# A minibinder at the surface of a clan AA aspartic protease

The target, a clan AA aspartic protease from Thermoprotei: MAFHVGITFAEVEISGRRYRALVDTGFNGELVVSRRVAEEAGLRPFRTRERVLADGRVVKTGVAVAVVKINGEETEAFVEILDELPLDVLIGVYALERLGYVVDPRTGRLEKIGMYLI

The starting minibinder, 65 residues long: LSRRKRLVVNPSMLADLEELKSLPRRTYKISDDISLEVYKAPNELKVFVRVNGKAQLYLVVRVED

The site includes the target's D24 to N28 loop, its R49 to V58 strands and turn, and a hydrophobic patch around L87. All structures and binding outcomes here are computed predictions, and none is measured.

Each step starts from the best design so far. Positions always refer to the binder, while residues written like V52 belong to the target unless marked otherwise.

## The face toward V52 and A54

Q: Step 1 replaces L with S at position 57, where the strand leucine grazes A54. Does this improve, impair or maintain binding?

A: It likely improves it, and the serine is kept. It too only grazes A54, but binder R62 gains a hydrogen bond to N28, so the benefit may be indirect.

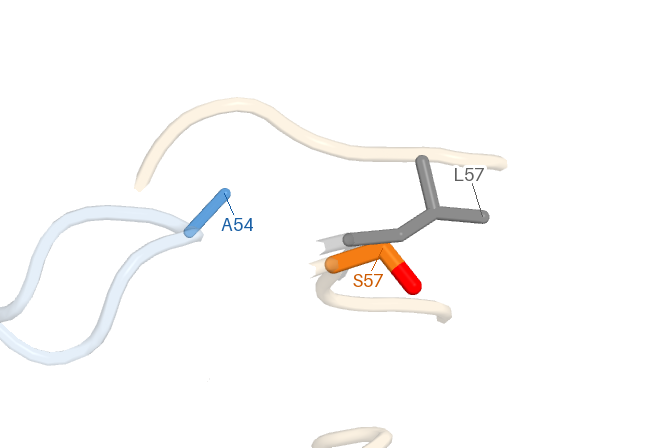
L to S at position 57 beside target A54, with the old side chain gray, the new one orange and the target blue. Each close-up shows one of several predicted models, with close polar atoms joined by dashes; the text follows the consensus of the predictions, so the two can differ.

Q: Step 2 combines L to N at position 14, E to D at position 19 and L to F at position 20. The strand leucine rests on F27 and R51; in the helix, the glutamate skims N28 and the leucine meets V52. Is predicted binding up, down or flat?

A: Far down, with no reliable bound arrangement. Lost hydrophobic contact at position 14 may contribute, but the replacements cannot be judged separately.

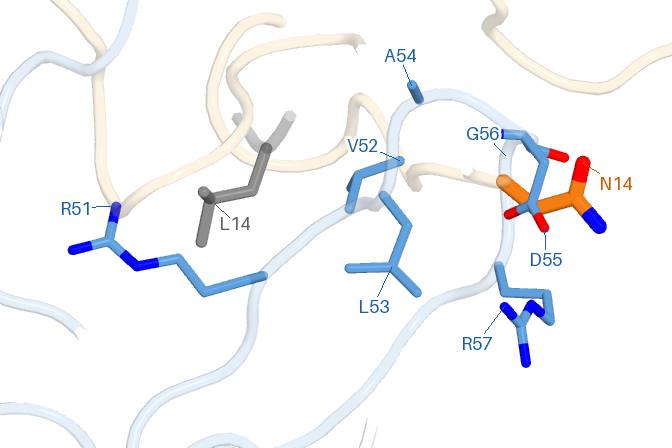
L to N at position 14, overlaid on the earlier pose near target R51 to R57.

Q: Step 3 is F to Y at position 48, whose ring reaches from a strand to V52 and A54. Would the binder lose grip?

A: No, its modelled grip stays about the same, and phenylalanine remains. Tyrosine keeps the packing and adds hydrogen bonds to the V52 and L53 backbone, perhaps just repaying the cost of taking its hydroxyl out of water.

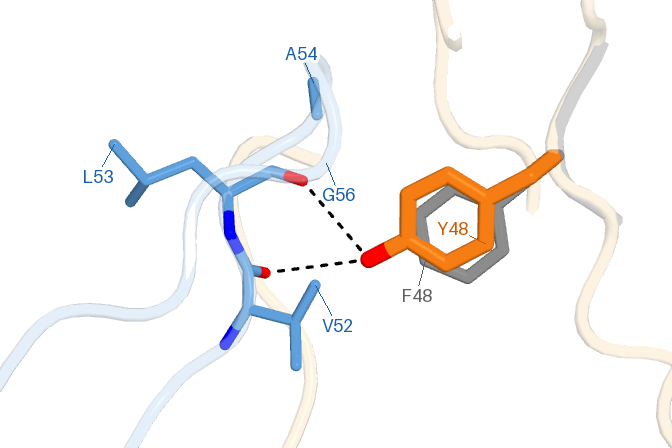
F to Y at position 48, with target V52, L53 and A54.

## The strands along T25, G26 and A54

Q: At position 10, a strand asparagine lies against T25 and hydrogen-bonds to it. Does step 4, N to V there, make the design bind better?

A: Yes, predicted binding goes up, and valine is carried forward. It only brushes T25 and G26, and binder R62 loses its bond to N28. These contacts do not explain the gain, though less crowding at T25 might.

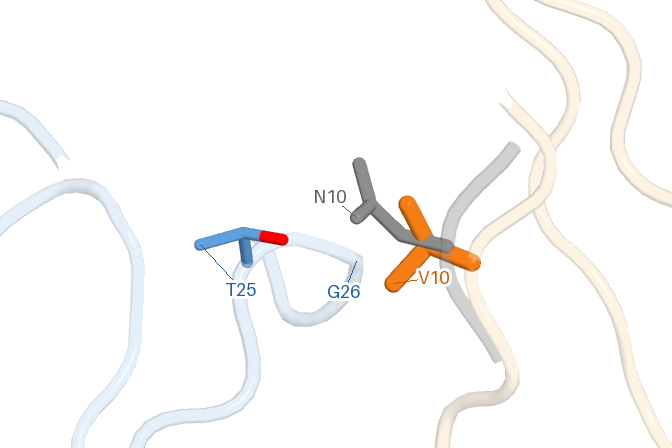
N to V at position 10, with target T25 and G26.

Q: Would step 5, V to S at position 10, where valine brushes T25 and G26, hurt how the binder sticks?

A: No, there is likely no real effect, so valine stays. Serine restores a hydrogen bond to T25, which suggests that this bond is worth little.

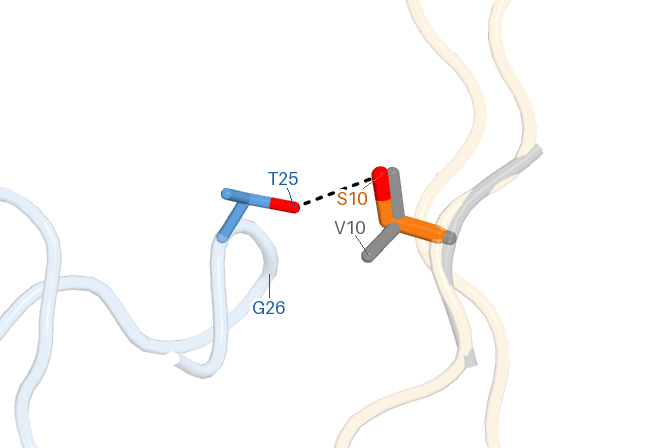
V to S at position 10, with target T25 and G26.

Q: Step 6 reverts S to L at position 57, where serine grazes A54. Does the association become less stable?

A: No, computed stability is about the same, and serine stays. Leucine grazes A54 too. Serine's earlier advantage may have depended on the bond from binder R62 to N28, which is already gone.

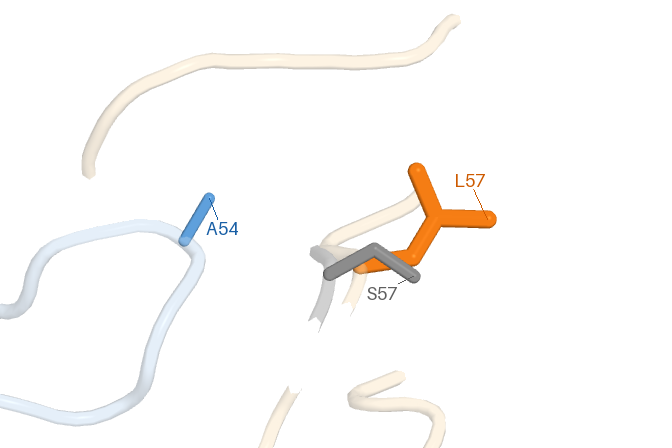
S to L at position 57, beside target A54.

Q: Step 7 is R to E at position 62, where the strand arginine hydrogen-bonds to the T25 backbone. Is binding improved, impaired or maintained?

A: Likely impaired, and severely. Glutamate hardly reaches T25, and binder L17 loses its backbone bond to E50. A carboxylate cannot donate a hydrogen bond as arginine does, and the reversed charge may add to the cost.

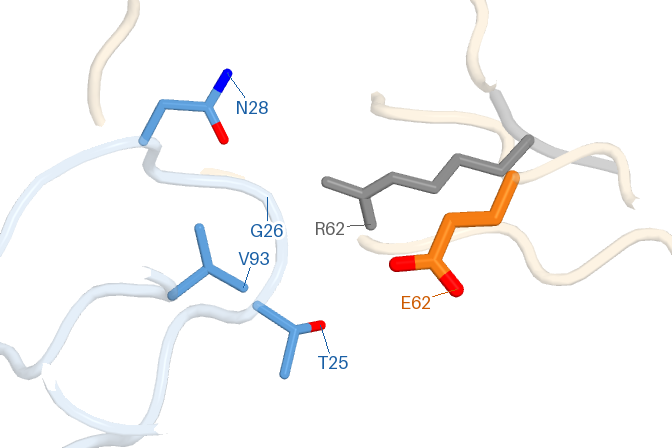
R to E at position 62, with target T25, G26, N28 and V93.

Q: Step 8 is Q to N at position 56, a strand glutamine in marginal contact with A54. Up, down or flat?

A: Flat in the prediction, so glutamine stays. The shorter amide makes equally little contact with A54, probably leaving little to gain or lose.

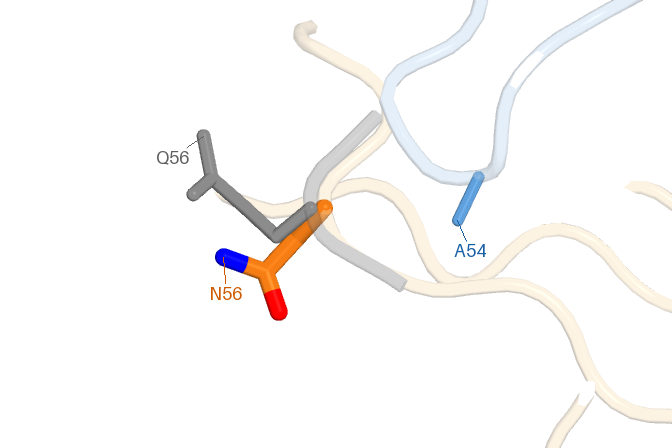
Q to N at position 56, beside target A54.

## Around the R49 to L53 strand

Q: Step 9 combines A to L at position 15, D to V at position 16 and E to S at position 19. The alanine pairs backbones with V52, the aspartate forms salt bridges with R49 and R51, and the glutamate skims N28. Would the grip loosen?

A: Yes, the predicted grip loosens greatly, and no dependable pose emerges. Losing the salt bridges is a plausible cause, though this step does not isolate it.

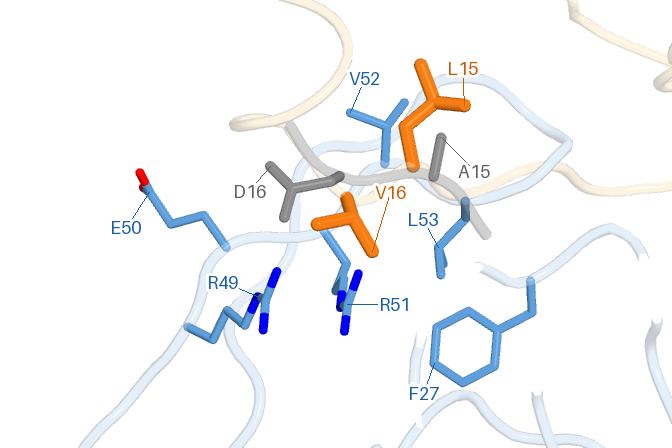
D to V at position 16 and A to L at position 15, overlaid on the earlier pose near target F27 and R49 to L53.

Q: The helix leucine at position 17 nestles against E50, V52 and V58 and shares a backbone hydrogen bond with E50. Does step 10, L to I there, improve binding?

A: No, it is predicted to bind worse. Isoleucine keeps the same neighbors but loses the backbone bond, perhaps because branching close to the main chain shifts it.

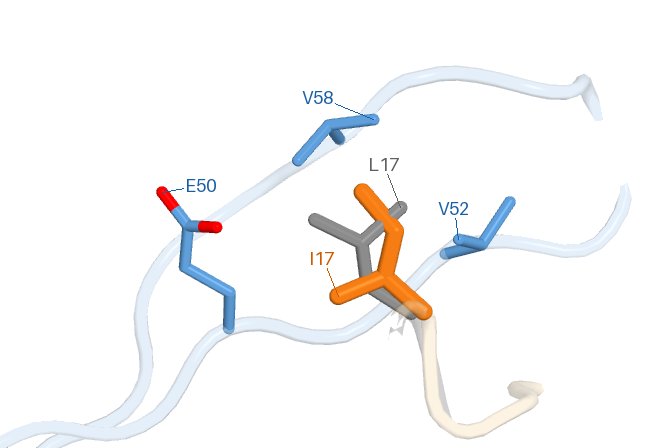
L to I at position 17, with target E50, V52 and V58.

Q: Step 11 joins L to I at position 20, F to K at position 48 and V to F at position 60. The leucine touches V52, the phenylalanine covers V52 and A54, and the strand valine rests on G26. Would this hurt?

A: Yes, it is predicted to hurt badly, leaving the binder's placement uncertain. A charge against nonpolar side chains or extra bulk at G26 could be responsible.

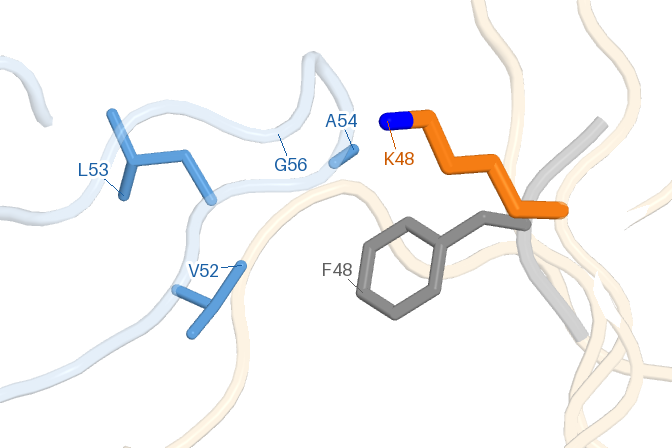
F to K at position 48, overlaid on the earlier pose near target V52, L53 and A54.

## The binder's loop and its flanking strands

Q: Step 12 makes V to M at position 10, L to E at position 14 and D to S at position 16. The valine brushes T25 and G26, the leucine meets F27 and R51, and the aspartate pairs with R49 and R51. Is the association less stable?

A: Yes, it is computed to be much less stable, with no trustworthy pose. Placing a charge near F27 while removing salt bridges may be costly, but no single replacement can be blamed.

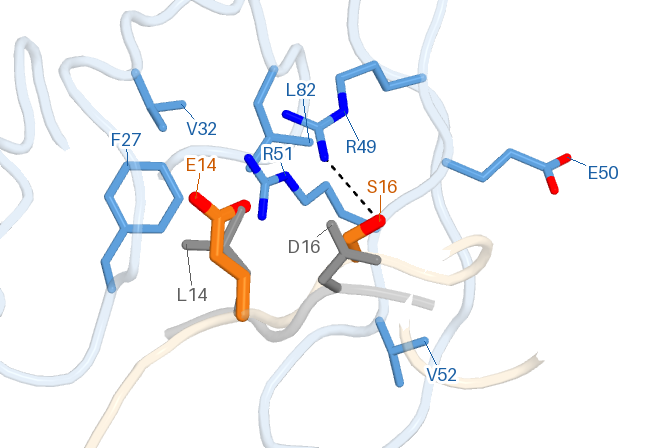
L to E at position 14 and D to S at position 16, with target F27, R49 and R51.

Q: Step 13 is V to L at position 10, where valine lightly touches T25 and G26. Does the design bind better?

A: No, modelled binding is worse. Leucine presses against both residues. Since asparagine also lies against T25, while valine and serine fare better, this spot seems to prefer a compact side chain.

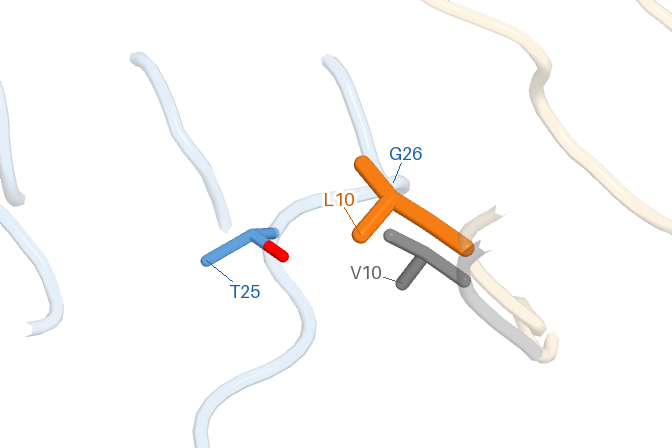
V to L at position 10, with target T25 and G26.

Q: Step 14 is M to K at position 13. This loop methionine sits among L85, P86, L87 and L90, with its backbone bonded to D24 and A54. Would the replacement hurt?

A: Yes, it is predicted to hurt. Lysine keeps the backbone bonds but, within the patch, packs only against L90. Its charged tip probably suits these oily surroundings poorly.

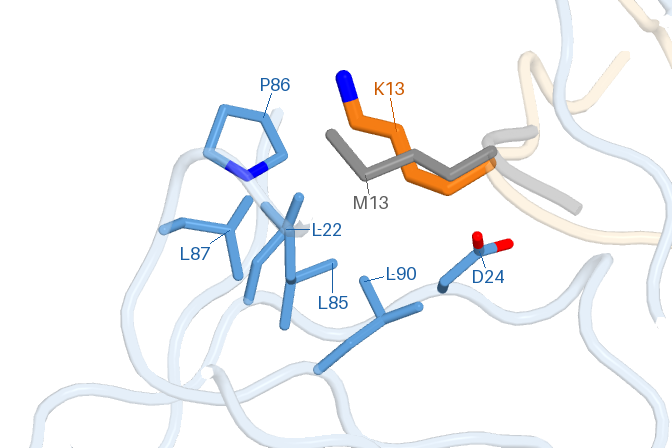
M to K at position 13, with target D24, L85, P86, L87 and L90.

## The side chains surrounding V52 and L53

Q: Step 15 is F to V at position 48, where the ring covers V52 and A54. Does it improve, impair or maintain binding?

A: It likely impairs it greatly. No reliable pose is available to inspect, but valine is presumably too short to cover that surface.

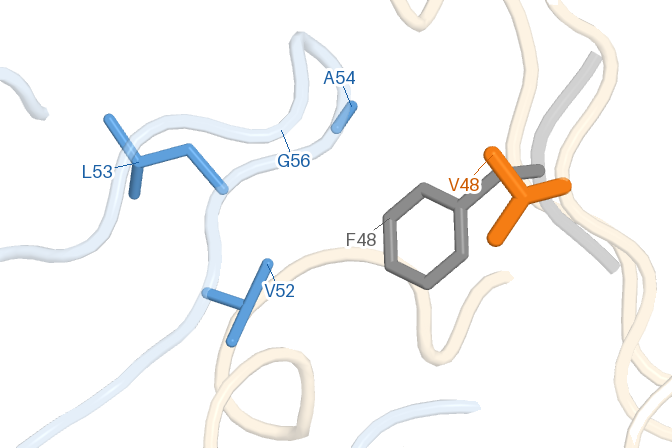
F to V at position 48, overlaid on the earlier pose near target V52, L53 and A54.

Q: Step 16 combines L to M at position 14, L to Y at position 17 and F to Y at position 48. The old side chains touch, respectively, F27 and R51; E50, V52 and V58; and V52 and A54. Up, down or flat?

A: Up in the prediction, and all three are kept. The old contacts persist. Methionine also reaches V32, L53 and L82, binder Y17 adds R51, and binder Y48 bonds to the V52 and L53 backbone. Binder S12 gains a bond to the F27 backbone. Since tyrosine alone at position 48 makes little difference, fuller packing at positions 14 and 17 may matter, but the gain belongs to the combination.

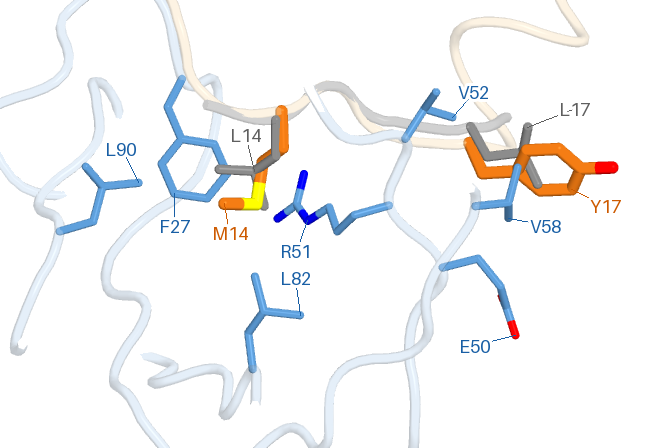
L to M at position 14 and L to Y at position 17, with target F27, E50, R51, V52, V58 and L82.

Q: Step 17 alters one strand: E to I at position 44, K to I at position 46 and Y to P at position 48. The glutamate hydrogen-bonds to N28, the lysine grazes it, and the tyrosine engages V52 to A54. Would the binder lose grip?

A: Yes, its expected grip is far looser, with no convincing pose. Proline removes the ring and may distort the strand, though the isoleucines could also contribute.

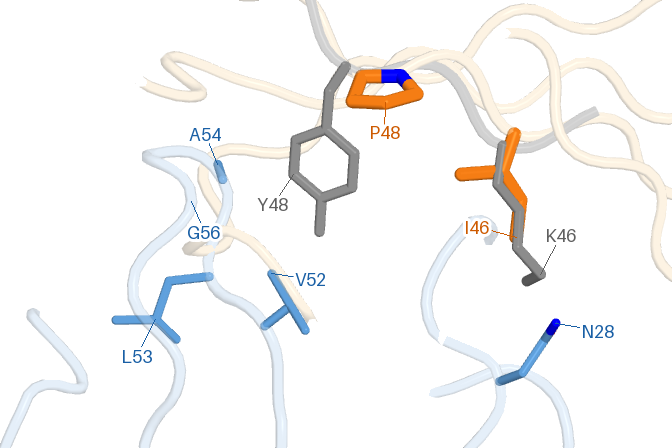
Y to P at position 48 and K to I at position 46, overlaid on the earlier pose near target N28 and V52 to A54.

Q: Step 18 is Y to L at position 48, where tyrosine covers V52 and A54 and bonds to the V52 and L53 backbone. Does binding get better?

A: No, predicted binding is far worse. Leucine only skims L53 and A54, and a new backbone bond between binder S57 and A54 does not compensate. Hydrophobicity alone apparently cannot replace an aromatic ring here.

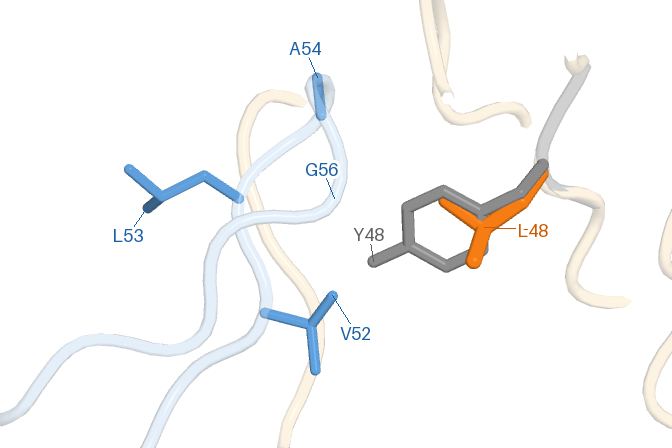
Y to L at position 48, with target V52, L53 and A54.

## The whole interface

The best design overall comes from step 16: LSRRKRLVVVPSMMADYEELKSLPRRTYKISDDISLEVYKAPNELKVYVRVNGKAQSYLVVRVED

It carries binder V10, M14, Y17, Y48 and S57, and is predicted to bind far better than the start, with a confidently modelled interface.

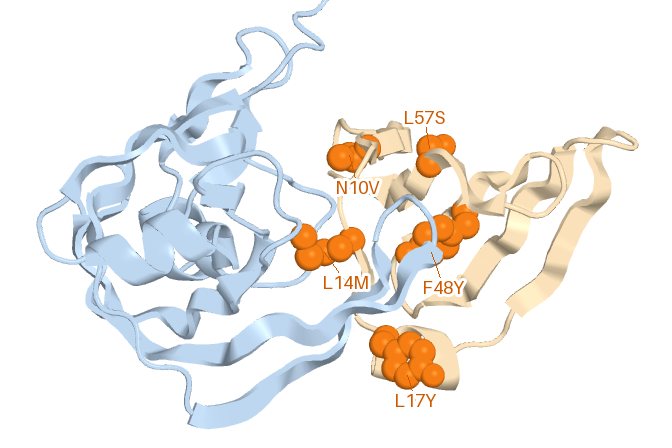
The final complex, with the target pale blue, the binder pale orange and side chains that differ from the start as orange spheres.

The predictions favor a binder whose backbone at positions 13, 15 and 17 pairs with A54, V52 and E50. Around that frame they favor methionine at position 13 for the L85 to L90 patch, an aromatic ring at position 48 over V52 and A54, and arginine at position 62 beside T25. Methionine at position 14 and tyrosines at positions 17 and 48 do well together. Aspartate at position 16, facing R49, looks worth keeping, although it is never replaced alone.

They favor a compact side chain at position 10, and argue against lysine at position 13, isoleucine at position 17, glutamate at position 62 and any loss of the ring at position 48.